The target was a MaoC-like domain-containing protein from a Gammaproteobacteria bacterium: METKVKSIEDVVFGEELPVYLPDTSLKKSAEFASLVGWEGARFSNHEKAKEEGLAGAMMPGILNQAYFSAMIHRWAPNSTLLSIDTIFRAPVIADQEYSMQATVTDIDEDQRIIEIDLIMSNQKKETRVLGTARIGL

The starting design was an 87-residue minibinder: MLEIRYREILDVPIELEEAEENLRAYVELAEDALTNDPHVESFEIKSKVRKDKDYVRVDIDITIKYSDSKPDGDKHELYRARKFVIE

Co-folded model of the target and the binder:
Amino acid sequence: METKVKSIEDVVFGEELPVYLPDTSLKKSAEFASLVGWEGARFSNHEKAKEEGLAGAMMPGILNQAYFSAMIHRWAPNSTLLSIDTIFRAPVIADQEYSMQATVTDIDEDQRIIEIDLIMSNQKKETRVLGTARIGL
Amino acid sequence: MLEIRYREILDVPIELEEAEENLRAYVELAEDALTNDPHVESFEIKSKVRKDKDYVRVDIDITIKYSDSKPDGDKHELYRARKFVIE
Repeated sequence: METKVKSIEDVVFGEELPVYLPDTSLKKSAEFASLVGWEGARFSNHEKAKEEGLAGAMMPGILNQAYFSAMIHRWAPNSTLLSIDTIFRAPVIADQEYSMQATVTDIDEDQRIIEIDLIMSNQKKETRVLGTARIGL
Repeated sequence: MLEIRYREILDVPIELEEAEENLRAYVELAEDALTNDPHVESFEIKSKVRKDKDYVRVDIDITIKYSDSKPDGDKHELYRARKFVIE
């Protein structure tokens, strides 16, 4: 396991965060949807989602954003998320395997802000989500 | 204060008019939810639907800013999702 970062002075431009394997199970998707009161079988039922034209139930977008946030916190537990900006180019289908990768792309020691590029891809290395996070550290 | 931007560009296998109606309904629900969320300082939703060859493309772009005067992150959607995935 990579050493956790405690302060901005420990961060190196171009550094890759440890790869993160989110729990993209249908069970996790359905539990989250229920927690936040989102009605919609497309998050909790593969067959109903397929009737709506999807390849299966999809992971909610904000849940995927939260996985990126968890990835960052695992690497830098003292950080504060300032912004997260993601673009979904394809649905993240529940019960499939995905990986998240992140790279430090800017370090502003005066403002104590770090920019991080984000990618979520499937087992075939097809990109599903691209993003940028800004954190205070 | 936290700023979230959620963008989605997806191709859907339905007709243009149906996609436009579905998107309009989605935007109305999202506006209602964000307007009624006391932690949201401001939001902007941009959306459009267009024909692209054999399919229709839906473009949604949502920006949400949460208030600094209410730094209670334990109740907004992203914080709850983060807590949920960590625990």

The site had two parts. The binder's first strand paired with the target strand running from Leu81 to Phe88, while its second helix lay against target helices bearing Phe32, Leu35, Leu63 and Ala66. All structures and binding effects here are model predictions, not experimental findings. Each design was compared with the template, the best design up to that point.

## Leu2Asn and Pro13Met

The Leu2Asn, Pro13Met variant was predicted to bind far more weakly. Binder Leu2 had packed on target Leu81, a greasy contact that polar asparagine would probably suit poorly, while Pro13 had grazed target Gly53. The variant's pose was too uncertain to read new contacts.

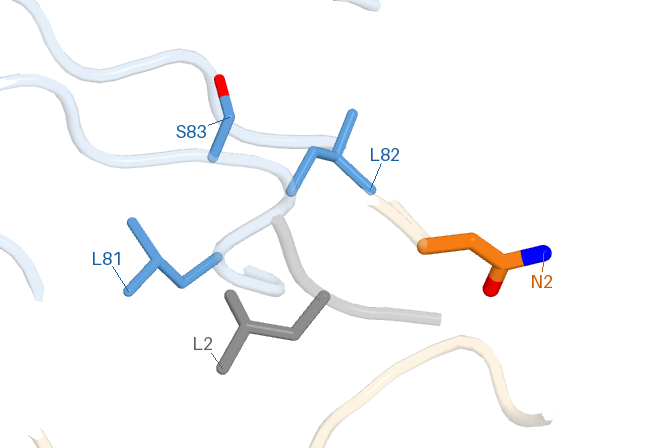
Leu2Asn overlaid on the earlier pose near target Leu81, Leu82 and Ser83, with old side chain gray, new orange and target residues blue. Dashes in these pictures mark polar contacts in a single prediction; only those that persist from model to model count as bonds in the text.

## Glu77Gly and Ile86Glu

With Glu77Gly and Ile86Glu, predicted binding went up. Binder position 77 gave up packing on target Val36. Where Ile86 had only brushed target Ala70, glutamate packed against it and hydrogen-bonded to target His73, a plausible source of the gain. This design became the template.

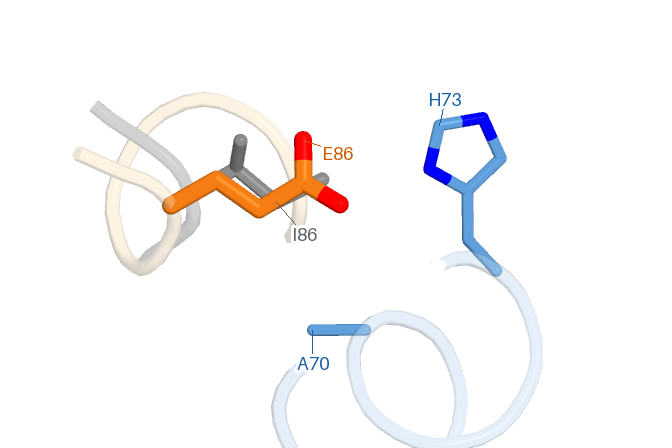
Ile86Glu beside target Ala70 and His73.

## Ala33Leu and Ala81Met

Following Ala33Leu and Ala81Met, modelled binding was greatly reduced. Binder Leu33 grazed target Val36 instead of Trp38, and Met81 packed on target Phe32 as alanine had. Backbone hydrogen bonds between the paired strands were lost, perhaps because the added bulk nudged the binder.

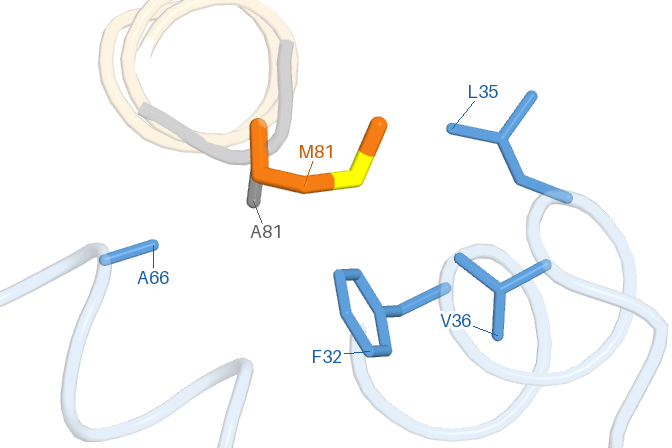
Ala81Met among target Phe32, Leu35, Val36 and Ala66.

## Ile4Val, Leu23Ala and Ala33Glu

Introduced together, Ile4Val, Leu23Ala and Ala33Glu improved predicted binding. Binder Val4 still packed on target Ile84, and position 23 had no steady target contact either way. Glu33 packed on and hydrogen-bonded to target Trp38, which alanine had hardly reached, and this may explain the gain. All three changes were carried forward.

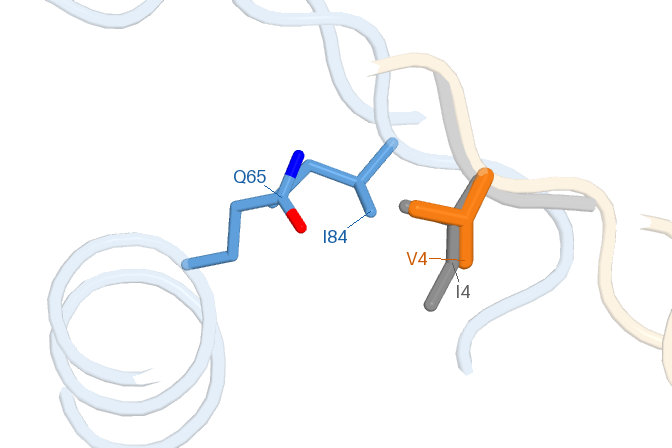
Ile4Val near target Gln65 and Ile84.

## Arg7Trp and Glu18Arg

The Arg7Trp, Glu18Arg variant was much weaker in the prediction, with no reliable pose. Binder Arg7 had made backbone hydrogen bonds to target Thr86 and Phe88 and packed on Ile87; Glu18 had skimmed target Glu51. A bulky ring might disturb the strand pairing, but that remained a guess.

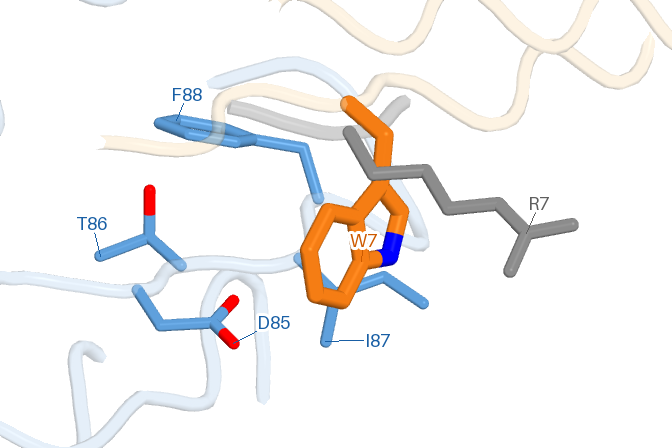
Arg7Trp overlaid on the earlier pose beside target Asp85, Thr86, Ile87 and Phe88.

## Glu20Lys and Phe84Pro

With Glu20Lys and Phe84Pro, computed binding dropped sharply. Binder position 20 stayed off the interface. Phe84 had nestled among target Lys28, Glu31, Phe32, Leu35 and Leu63, whereas proline just grazed Lys28, and the pose shifted. Proline removes the ring and tends to break helices, so it was the likelier cause.

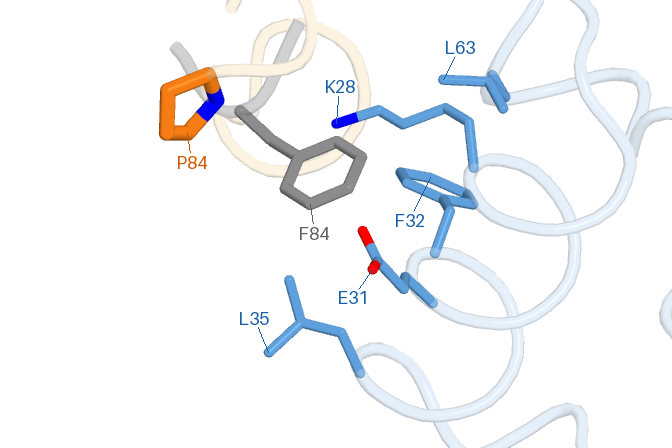
Phe84Pro with target Lys28, Glu31, Phe32, Leu35 and Leu63.

## Val4Ile, Val12Thr and Glu86Ile

Following Val4Ile, Val12Thr and Glu86Ile, predicted binding was much reduced. Binder Ile4 kept the contact with target Ile84, while Thr12 lost a faint one with target Gly53. Ile86 packed on target Ala70 and His73 but could not hydrogen-bond to the histidine, again suggesting that a polar partner suited it.

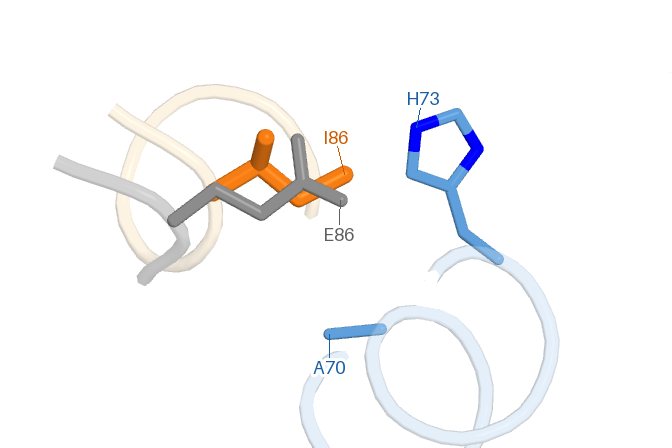
Glu86Ile beside target Ala70 and His73.

## Glu8Met and Phe84Met

Glu8Met and Phe84Met severely impaired modelled binding. Binder position 8 traded a salt bridge with target Arg42 for packing on Gly61, Ile62, Gln65 and Phe88. Met84 retained only target Glu31 and Phe32, suggesting that a flexible chain replaced the ring poorly. The binder's strand also slipped along its partner.

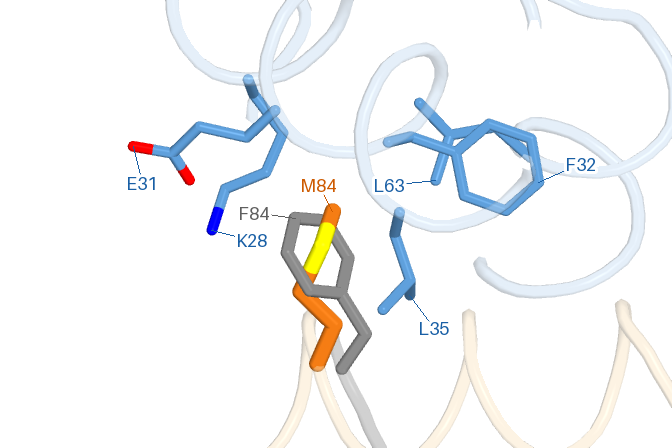
Phe84Met with target Lys28, Glu31, Phe32, Leu35 and Leu63.

## Glu33Lys and Arg82Phe

The Glu33Lys, Arg82Phe variant was predicted to enhance affinity. Binder Lys33 still packed on target Trp38 but now hydrogen-bonded to the backbone of Gly37. Arg82 had lain on target Ser69, Ala70 and His73, hydrogen-bonding to the last; phenylalanine instead covered Ala66, Ser69 and Leu81, a largely nonpolar patch suited to a ring. Either change could have helped, and both entered the template.

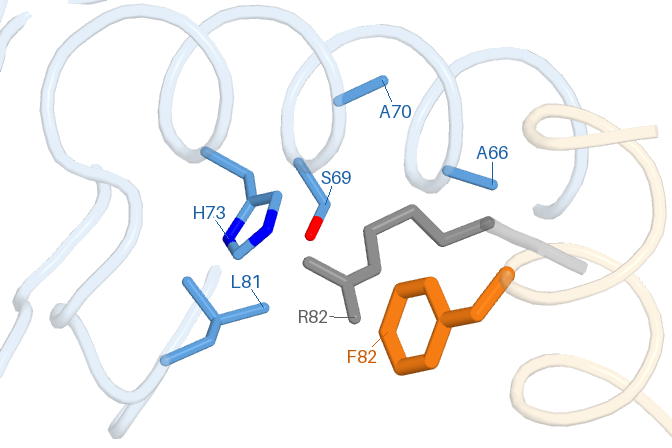
Arg82Phe among target Ala66, Ser69, Ala70, His73 and Leu81.

## Leu2Met and Ala30Gln

With Leu2Met and Ala30Gln, predicted binding went down. Binder Leu2 had spanned target Leu81, Leu82 and Ser83, but methionine reached only Leu81. Gln30 packed on target Trp38 more than alanine had, apparently without making up the loss.

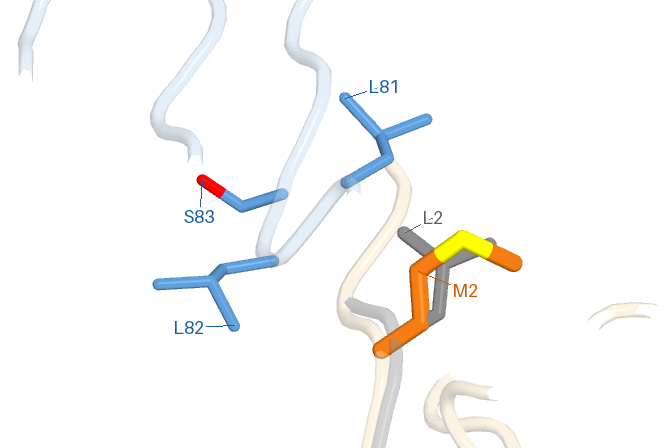
Leu2Met beside target Leu81, Leu82 and Ser83.

## Leu2Gln and Arg80His

Following Leu2Gln and Arg80His, computed binding fell steeply, and the binder could not be placed with confidence. Its Leu2 had covered target Leu81 to Ser83, and its Arg80 had rested on target Val36. A polar group at position 2 was again a suspect, though the shorter histidine may also have mattered.

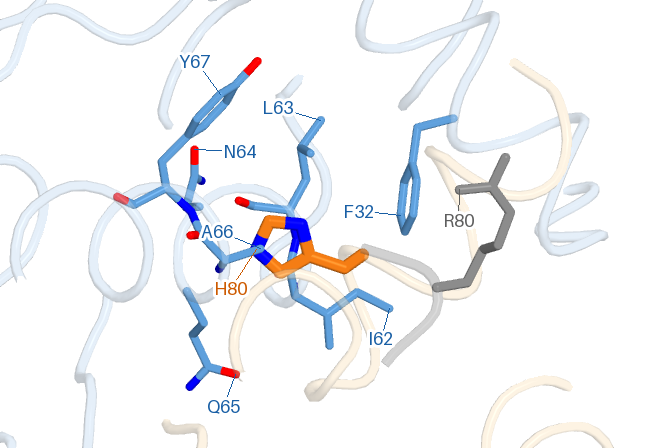
Arg80His overlaid on the earlier pose near target Phe32 and Ile62 through Tyr67.

## Glu8Phe, Ile9Thr and Phe84Lys

Together, Glu8Phe, Ile9Thr and Phe84Lys greatly weakened predicted binding. Binder Phe8 packed on target Gln65 and Phe88, giving up the Arg42 salt bridge. In a shifted pose, Thr9 kept isoleucine's contacts and added a backbone bond to target Thr86. Charged Lys84 made no lasting contact, abandoning the ring's mostly hydrophobic pocket.

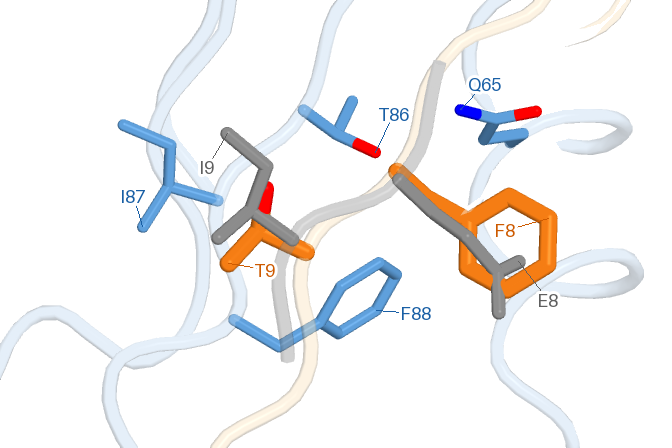
Ile9Thr and Glu8Phe near target Gln65, Thr86, Ile87 and Phe88, with the old binder overlaid on the new pose.

## Leu29Tyr and Phe84Val

The Leu29Tyr, Phe84Val variant had far lower predicted affinity. Binder Tyr29 kept leucine's packing on target Trp38 and added a hydrogen bond to the Glu39 backbone. Val84 only brushed target Leu35, so being hydrophobic was apparently not enough without the ring's reach.

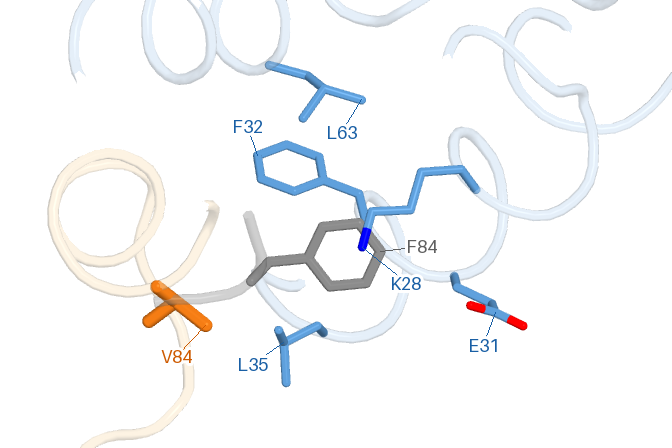
Phe84Val with target Lys28, Glu31, Phe32, Leu35 and Leu63.

## Glu8Asn and Val85Trp

With Glu8Asn and Val85Trp, modelled binding went far down. Binder Asn8 swapped the salt bridge to target Arg42 for hydrogen bonds to Thr86 and the Gly61 backbone. Val85 had sat against target Ala66 and Tyr67; tryptophan, perhaps too large for that spot, lay on Ala70 and His73 as the pose moved.

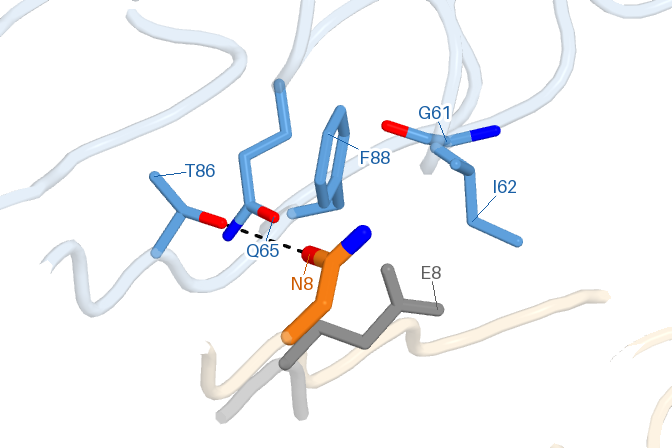
Glu8Asn near target Gly61, Ile62, Gln65, Thr86 and Phe88, with the old binder overlaid on the new pose.

## Val4Leu and Phe84Asp

Following Val4Leu and Phe84Asp, predicted binding was sharply reduced. Binder Leu4 packed on target Ile84 just as valine had. Asp84 kept only a glancing contact with target Leu35, and a short, negative side chain probably suited this greasy pocket beside target Glu31 poorly.

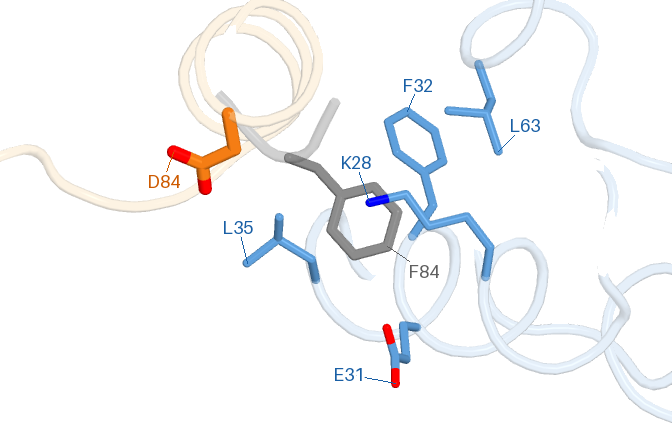
Phe84Asp with target Lys28, Glu31, Phe32, Leu35 and Leu63.

## Leu2Ser and Arg7Gln

Leu2Ser and Arg7Gln heavily impaired computed binding and left the pose unresolved. Serine offers little to replace binder Leu2's packing on target Leu81 to Ser83. Glutamine could in principle keep Arg7's backbone bonds to target Thr86 and Phe88, but its effect could not be separated.

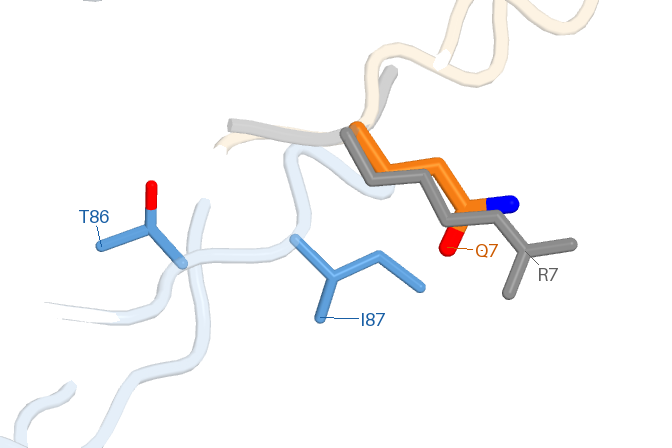
Arg7Gln beside target Thr86 and Ile87.

## Glu8Ala and Phe82Val

The Glu8Ala, Phe82Val variant was predicted to be much weaker. Binder Ala8 lost the salt bridge to target Arg42 and scarcely reached Phe88. Val82 kept target Ala66 but not Ser69 or Leu81. Both smaller side chains gave up contacts, so both may have contributed.

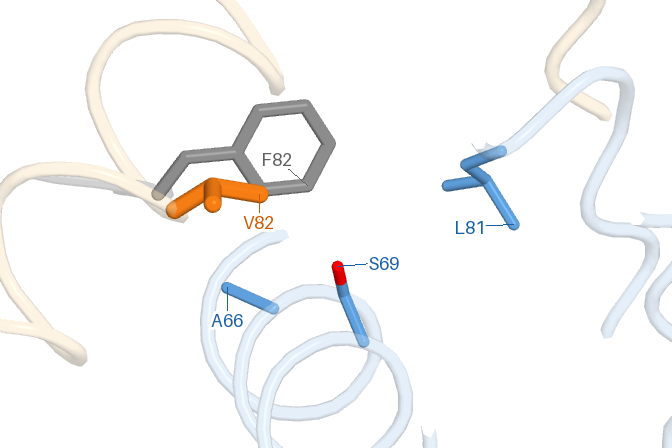
Phe82Val beside target Ala66, Ser69 and Leu81.

## Arg7Leu and Phe82Val

With Arg7Leu and Phe82Val, predicted binding declined. Binder Leu7 preserved the backbone bonds to target Thr86 and Phe88 and the packing on Ile87. Val82 again reached only target Ala66, and binder Glu8 lost its salt bridge, so the cost may have lain outside position 7.

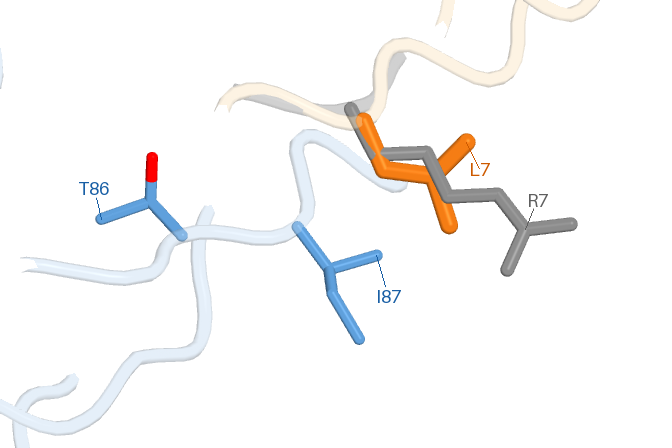
Arg7Leu beside target Thr86 and Ile87.

## The final design

The best design came from the Glu33Lys and Arg82Phe step: MLEVRYREILDVPIELEEAEENARAYVELAEDKLTNDPHVESFEIKSKVRKDKDYVRVDIDITIKYSDSKPDGDKHGLYRAFKFVEE

It differed from the start by Ile4Val, Leu23Ala, Ala33Lys, Glu77Gly, Arg82Phe and Ile86Glu. It was predicted to bind far better, with a confidently modelled interface.

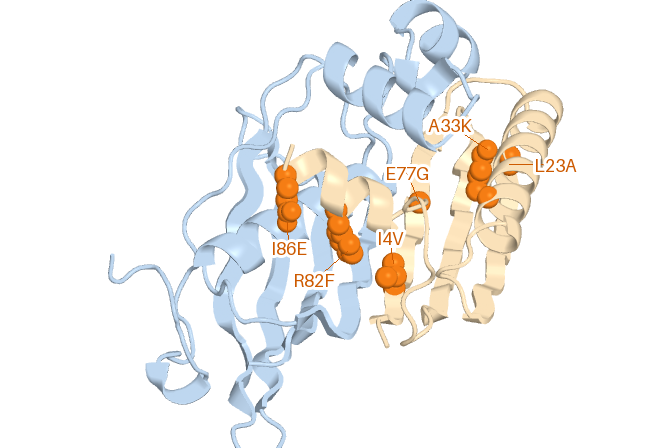
The final complex, with the target pale blue, the binder pale orange and side chains that differ from the start as orange spheres.

## What this target wants

Changes always came in groups, so preferences at single positions are inferences. The predictions favored a binder strand paired by its backbone with target Leu82 to Phe88. Along it, they favored leucine at position 2 against target Leu81, valine at 4 against Ile84, and glutamate at 8 facing Arg42.

On the binder's second helix, they favored phenylalanine at 84 in the pocket around target Phe32, Leu35 and Leu63; every design that replaced it fared far worse. They also favored phenylalanine at 82 over target Ala66, Ser69 and Leu81, compact side chains at 81 and 85, and glutamate at 86 near target His73. On the first helix, a long polar side chain at 33 suited target Gly37 and Trp38.

The changes to avoid, by these predictions, were polar residues at binder position 2, extra bulk at 7, 81 or 85, and giving up the Glu8 salt bridge or either phenylalanine ring.